Scientist: Which surface does this antibody Fv cover on its target, a cupin domain-containing protein from Geminicoccus?

Target, possibly one domain of the protein: MTNPRPQAFDPDLAIPPEGEATLEGYASDDGVLTTGTWTHAGGRLSAEFAYDEVCILLSGHVRLTDHSGYTAEFKAGETFVIPKGFKGTWETIEPVLKHYVIFDPSRKTS

Starting design: VH: QVQLQQSGAELVRPGTSVKVSCKASGYTFKYDGMQWIKQRPGQGLEWIGVIYYDYGGTDYNANFKGKATLTADKSSSIVYMQLSSLTSDDSAVYFCARDEGGDPELKEYWGQGTTLTVSS VL: DVVMTQTPLSLPVSLGDQASISCSSSQSLNSPRFPPFLHWYLQKPGQSPKLLIYKVSNRASGVPDRFSGSGSGTYFTLKISRVEAEDLGVYFCSQSLFIPPTFGGGTKLEIK

In silico complex, binder last:
Amino acid sequence: MTNPRPQAFDPDLAIPPEGEATLEGYASDDGVLTTGTWTHAGGRLSAEFAYDEVCILLSGHVRLTDHSGYTAEFKAGETFVIPKGFKGTWETIEPVLKHYVIFDPSRKTS
Amino acid sequence: QVQLQQSGAELVRPGTSVKVSCKASGYTFKYDGMQWIKQRPGQGLEWIGVIYYDYGGTDYNANFKGKATLTADKSSSIVYMQLSSLTSDDSAVYFCARDEGGDPELKEYWGQGTTLTVSS
Amino acid sequence: DVVMTQTPLSLPVSLGDQASISCSSSQSLNSPRFPPFLHWYLQKPGQSPKLLIYKVSNRASGVPDRFSGSGSGTYFTLKISRVEAEDLGVYFCSQSLFIPPTFGGGTKLEIK
């Protein structure tokens, strides 16, 4: 291996009729930076983020609600950050296809 | 020292309503939720819902929408669960349980349970 | 809703035996964002359930190290390295990733 090379996100992960799916993409050698594509057909998930995640929403509609009642909604075409420490509910209102970038210094593999 | 003290056993007739209480002590974090879980003999455990008692937000299992109503009294740290239109299928032990909001080293606290018997 | 299936339903043991209980989910609990929200509880007769293991493999406070959890995806295991009398009761697995949270049907650990 001589030079690292640019790598595209896969835009074509199919949304299953229920549940979720992940296609993992790039991971840095130390594991601190990871990327991929995620789909979710609908419903509500418990969400506990111990790291920062950038979400690039290609299709769908999502609502995030924390335990104090604060709510934010995002739709297709939006890019947003879920910061480290967010705890609450992720609700997929319309089927989601998103790219994600996870920054997690605690994953450092040495 | 979180303690969850539930109200006593209830013997009620079909078609009536009942209100079960859960009093919390030792709370220091206002965003805690209170979950409710149903246990019928031989049928395991079933999540009813959760209430975040500071702002009163609720989330219910669809199987209990219209059956269970969760409310909270912030001044007294008491959470209530009302069950309506009671049938024999509602006979069970009902537990409240503290939801600390996802701390990975979470201590989970459960009330002692409230036995509900629906008898004609 | 995610169905949680436990095996066996009853597990007769002698004190000091190793015990193993399995739990499967109807959907994968894997996530790129956080560990699987798969938990184990013990309910002793006349008592409320007590959390033993959270997020697959983390022992709750005060739980002896003879309890261990493992697994990923749709298949998870609780192991007890040496069963003691205080370990007898009904064990439940539970998932809390998908709302509503759901529980397995239970495994009764009892003396032969």

Colleague: The light chain lies along Arg44 to Tyr51 and neighbouring strands, while the heavy chain covers the loop around His67 and Ser68. Antibody residues carry H: or L:, numbered sequentially along each chain; target residues have no prefix. All structures and binding effects here are computed, not measured, and may be mistaken.

Scientist: L:Arg33 rests against Phe49, Tyr51 and Glu53, and L:Ile99 against Arg44 and Leu45. Do L:arginine 33 to tyrosine and L:isoleucine 99 to tyrosine improve recognition?

Colleague: No, predicted recognition is far worse. The model cannot place the antibody reliably, so contacts offer no explanation. The starting design remains the current lead.

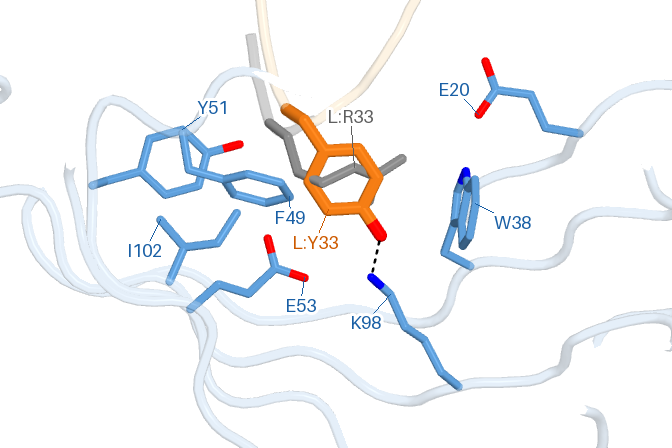
L:arginine 33 to tyrosine near Phe49, Tyr51 and Glu53, with the old side chain gray, the new orange and target residues blue. The close-ups each come from a single predicted structure, whose polar contacts are dashed; the discussion ignores those that don't recur across predictions.

Scientist: H:Tyr55 touches Ser68 and Gly69; L:Pro32 touches Thr22, Tyr100 and Arg107. Would H:tyrosine 55 to methionine with L:proline 32 to alanine lose grip?

Colleague: Yes, its predicted grip loosens. Methionine still covers the loop, but alanine only grazes the target, perhaps being too small. Either substitution could be responsible.

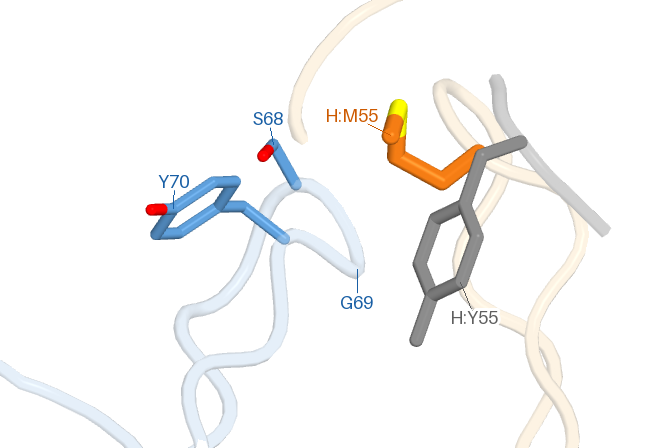
H:tyrosine 55 to methionine beside Ser68, Gly69 and Tyr70, with the old binder overlaid on the new pose.

Scientist: L:Phe37 lies against Ser46 and Glu48, and L:Ile99 pairs backbones with Arg44. Does L:phenylalanine 37 to valine with L:isoleucine 99 to leucine bind more strongly?

Colleague: No, it is predicted to bind more weakly. Leucine keeps the pairing, but valine loses touch with the target, making the missing ring the likelier cause.

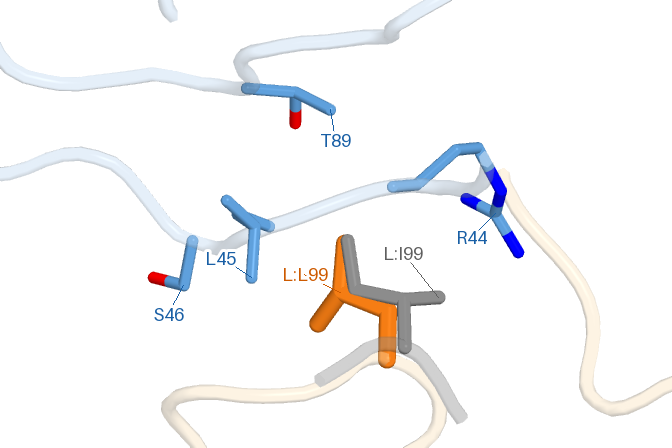
L:isoleucine 99 to leucine beside Arg44, Leu45 and Ser46.

Scientist: H:Tyr52 touches His67, H:Gly102 grazes Glu48, and L:Arg33 sits against Glu53. Do H:tyrosine 52 to phenylalanine, H:glycine 102 to aspartate and L:arginine 33 to histidine improve recognition?

Colleague: No, predicted recognition is about the same. Phenylalanine keeps His67, aspartate finds no stable partner, and histidine hydrogen-bonds to Glu53, plausibly standing in for arginine.

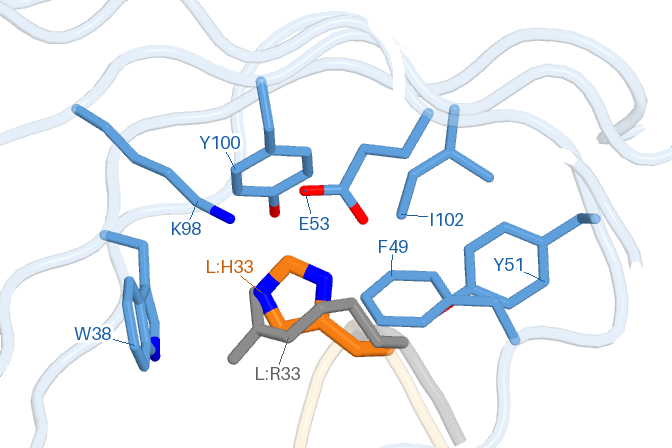
L:arginine 33 to histidine near Tyr51, Glu53 and Tyr100.

Scientist: L:Leu97 touches Leu45 and pairs backbones with Ser46. Would L:leucine 97 to arginine lose grip?

Colleague: No, its predicted grip tightens, and this becomes the current lead. Arginine keeps the pairing and forms a salt bridge with Glu20, likely helping by engaging a carboxylate that leucine cannot.

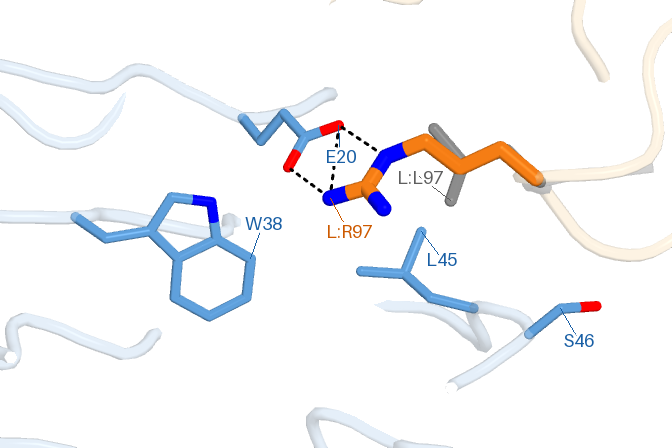
L:leucine 97 to arginine near Glu20, Leu45 and Ser46.

Scientist: H:Asp59 forms a salt bridge with Arg44, L:Pro32 touches Thr22 and Tyr100, and L:Phe98 touches Glu20 and Leu45. Do H:aspartate 59 to asparagine, L:proline 32 to methionine and L:phenylalanine 98 to tyrosine strengthen binding?

Colleague: No, modelled binding is weaker. Methionine reaches Trp38 and tyrosine hydrogen-bonds to Glu20, but asparagine offers Arg44 only a hydrogen bond, and L:Arg33 loses a salt bridge with Glu53. The lost charge pairs may outweigh the gains.

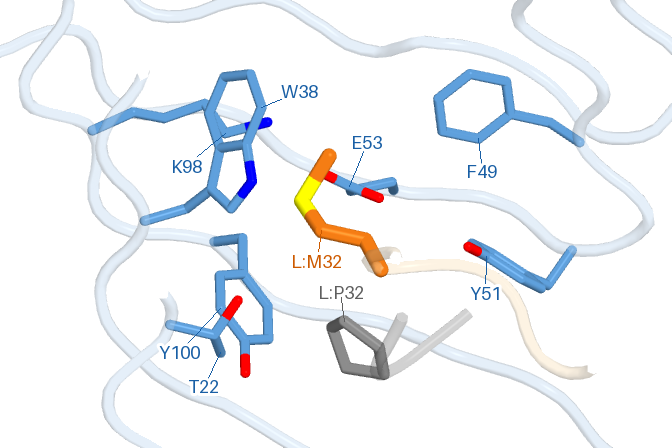
L:proline 32 to methionine near Trp38, Glu53, Lys98 and Tyr100.

Scientist: H:Asp59 still pairs with Arg44 in the current lead. Does H:aspartate 59 to glutamine alone improve recognition?

Colleague: No, predicted recognition worsens. Glutamine hydrogen-bonds to Arg44 and Thr89 but is neutral, suggesting that the negative charge matters here.

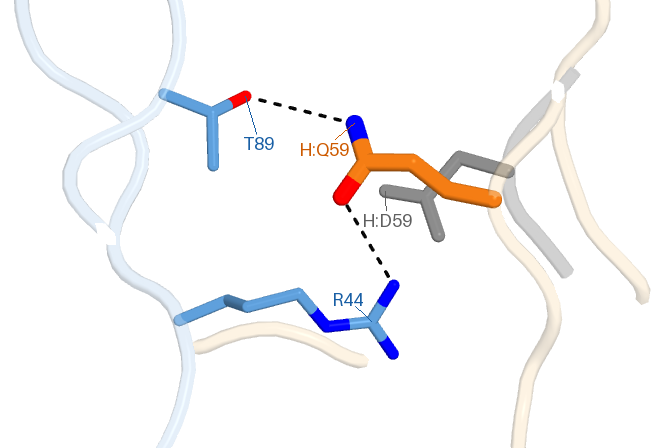
H:aspartate 59 to glutamine beside Arg44 and Thr89.

Scientist: H:Tyr31 touches Ser68, and L:Phe34 brushes Glu48 and Tyr51. Would H:tyrosine 31 to aspartate with L:phenylalanine 34 to isoleucine lose grip?

Colleague: No, its expected grip is similar. Aspartate only skims His67, and isoleucine rests on Tyr51. Neither ring seems essential.

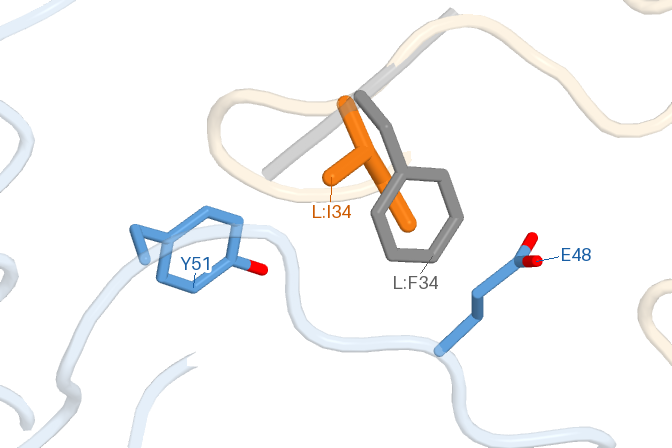
L:phenylalanine 34 to isoleucine near Glu48 and Tyr51.

Scientist: L:Arg33 pairs with Glu53 but lies near the positive Lys98; L:Ser96 makes a backbone hydrogen bond to Ser46. Does L:arginine 33 to glutamate with L:serine 96 to tyrosine bind more strongly?

Colleague: No, predicted binding is comparable. Tyrosine keeps the backbone bond. Glutamate pairs with Lys98 but approaches Glu53, so either charge probably meets both attraction and repulsion.

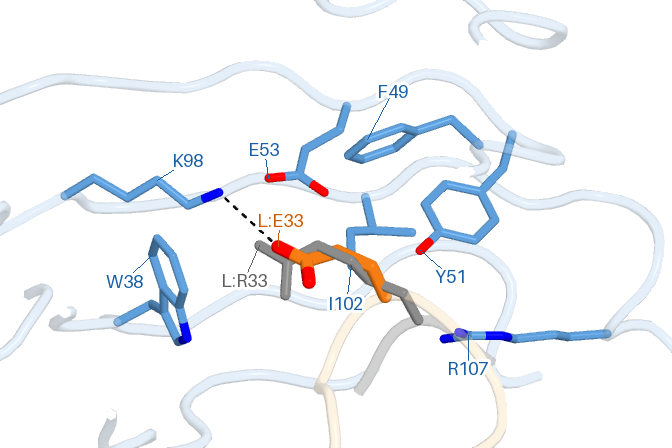
L:arginine 33 to glutamate near Tyr51, Glu53 and Lys98.

Scientist: H:Tyr55 covers His67, Ser68 and Gly69. Does H:tyrosine 55 to asparagine improve recognition?

Colleague: No, modelled recognition worsens. Asparagine hydrogen-bonds to the Gly69 backbone but leaves His67 and Ser68. One polar bond apparently cannot replace the ring's broad coverage.

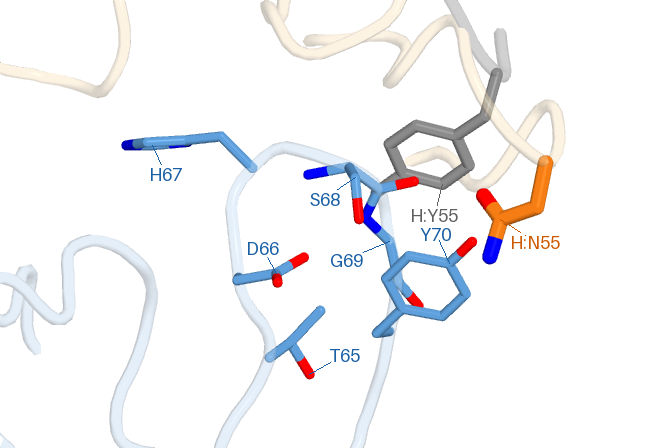
H:tyrosine 55 to asparagine beside His67, Ser68 and Gly69.

Scientist: H:Tyr55 covers that loop, L:Ser28 grazes Glu20, and L:Arg33 pairs with Glu53. Would H:tyrosine 55 to tryptophan, L:serine 28 to isoleucine and L:arginine 33 to asparagine lose grip?

Colleague: No, the predicted grip is roughly unchanged. Tryptophan preserves aromatic coverage, isoleucine stays peripheral, and asparagine hydrogen-bonds to Lys98, possibly offsetting the lost salt bridge.

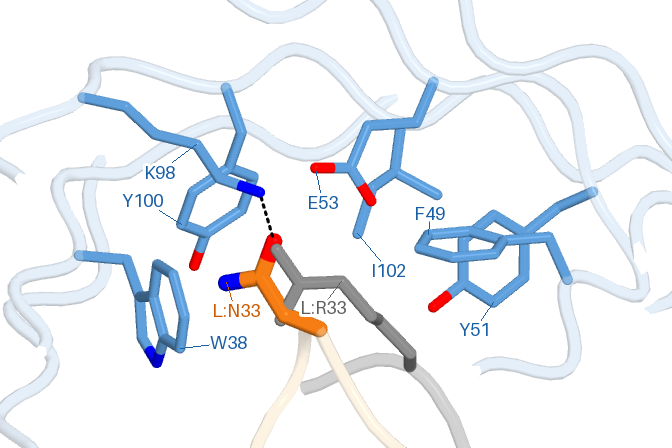
L:arginine 33 to asparagine near Trp38, Tyr51, Lys98 and Tyr100.

Scientist: H:Gly57 has no lasting contact, while L:Arg33 touches Phe49, Tyr51, Glu53 and Ile102. Does H:glycine 57 to leucine with L:arginine 33 to methionine bind more strongly?

Colleague: No, computed binding is comparable. Methionine keeps only Ile102. Leucine takes over His67 and Gly69 from H:Tyr55, which looks like an exchange rather than a gain.

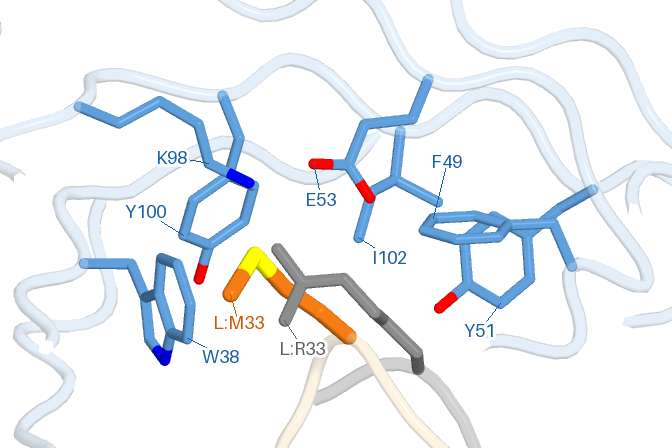
L:arginine 33 to methionine near Phe49, Tyr51 and Ile102.

Scientist: L:Pro32 touches Thr22, Tyr100 and Arg107, and L:Arg97 pairs with Glu20. Do L:proline 32 to leucine and L:arginine 97 to tyrosine improve recognition?

Colleague: Yes, predicted recognition improves, and both substitutions enter the current lead. Leucine keeps Thr22 and Tyr100. Tyrosine hydrogen-bonds to Glu20 and lies against Leu45, perhaps combining arginine's polar reach with the original leucine's packing, though either substitution could supply the gain.

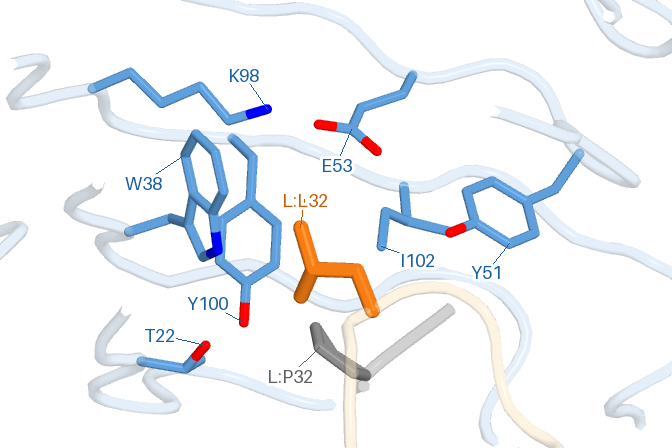
L:proline 32 to leucine near Thr22, Trp38 and Tyr100.

Scientist: H:Tyr52 touches His67, and L:Tyr97 engages Glu20 and Leu45. Would H:tyrosine 52 to threonine with L:tyrosine 97 to phenylalanine lose grip?

Colleague: Yes, its modelled grip loosens. Threonine still touches His67, while phenylalanine keeps Leu45 but loses Glu20. That points to the missing hydroxyl, although the smaller threonine may contribute.

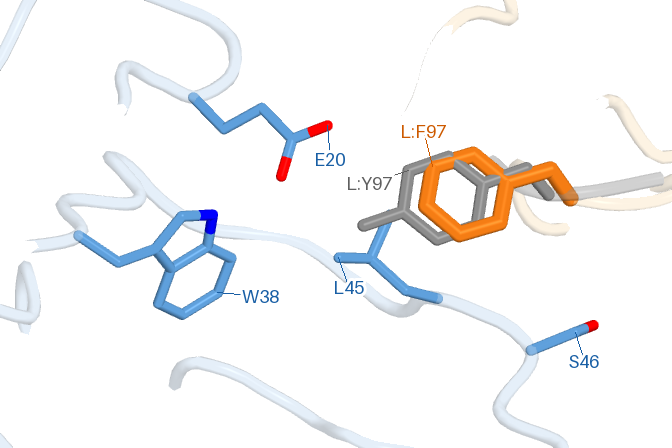
L:tyrosine 97 to phenylalanine near Glu20, Leu45 and Ser46.

Scientist: H:Gly57 still has no regular partner. Does H:glycine 57 to asparagine bind more strongly?

Colleague: No, it is predicted to be comparable. Asparagine hydrogen-bonds to the His67 backbone and touches Ser68 and Gly69, but H:Tyr31 and H:Tyr55 give up loop contacts, probably cancelling the benefit.

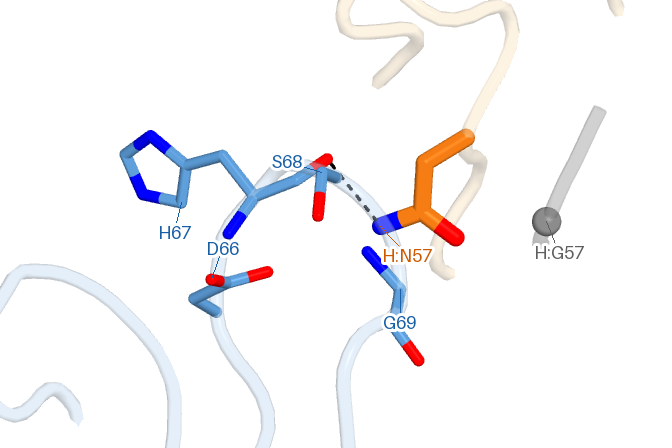
H:glycine 57 to asparagine beside His67, Ser68 and Gly69.

Scientist: Neither H:Gly33 nor H:Gly57 holds the target, and L:Phe98 touches Leu45. Do H:glycine 33 to valine, H:glycine 57 to asparagine and L:phenylalanine 98 to methionine improve recognition?

Colleague: Yes, predicted recognition improves greatly, making this the current lead. Valine meets His67, asparagine hydrogen-bonds to the Gly69 backbone, and H:Tyr52 spreads onto Thr65, Asp66 and Ser68; methionine only brushes Arg44 and Leu45. A closer fit around the loop may explain it. Asparagine alone changes little, so the gain seems to need at least one of the other substitutions.

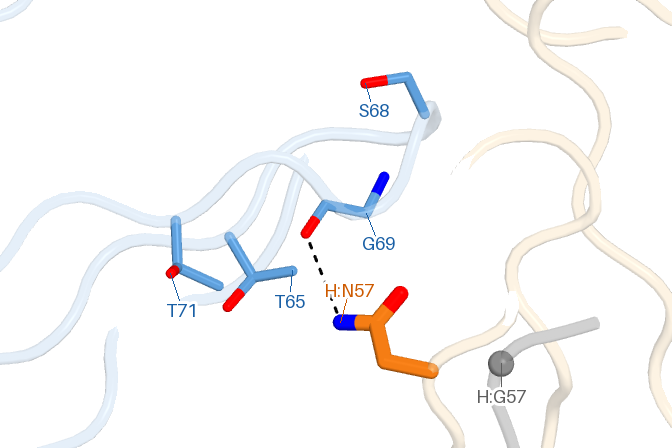
H:glycine 57 to asparagine near Thr65, Ser68, Gly69 and Thr71.

Scientist: Which design is best overall?

Colleague: That last variant, predicted to bind far better than the start. It carries H:Val33, H:Asn57, L:Leu32, L:Tyr97 and L:Met98.

Final design: VH: QVQLQQSGAELVRPGTSVKVSCKASGYTFKYDVMQWIKQRPGQGLEWIGVIYYDYGNTDYNANFKGKATLTADKSSSIVYMQLSSLTSDDSAVYFCARDEGGDPELKEYWGQGTTLTVSS VL: DVVMTQTPLSLPVSLGDQASISCSSSQSLNSLRFPPFLHWYLQKPGQSPKLLIYKVSNRASGVPDRFSGSGSGTYFTLKISRVEAEDLGVYFCSQSYMIPPTFGGGTKLEIK

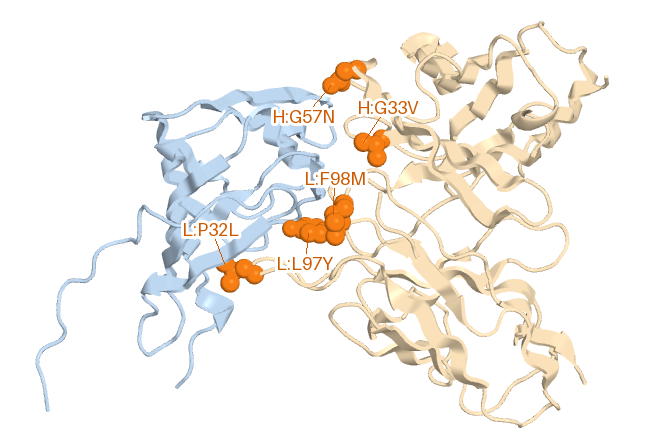
The whole final complex, target pale blue and binder pale orange, with side chains that differ from the start as orange spheres.

Scientist: What does this target want from a binder?

Colleague: The predictions favor backbone pairing with Ser46 and Arg44 through L:97 and L:99, a negative charge at H:59 facing Arg44, and a side chain at L:97 that bonds to Glu20, such as tyrosine or arginine. Around the His67 loop, they favor aromatics at H:52 and H:55, with valine at H:33 and asparagine at H:57 as part of a combination. Leucine at L:32 and phenylalanine at L:37 appear suitable, while L:33 tolerates varied chemistry between Glu53 and Lys98. They argue against neutralizing H:59, shrinking H:55 or placing tyrosines at both L:33 and L:99, and less certainly against small residues at L:32 or L:37.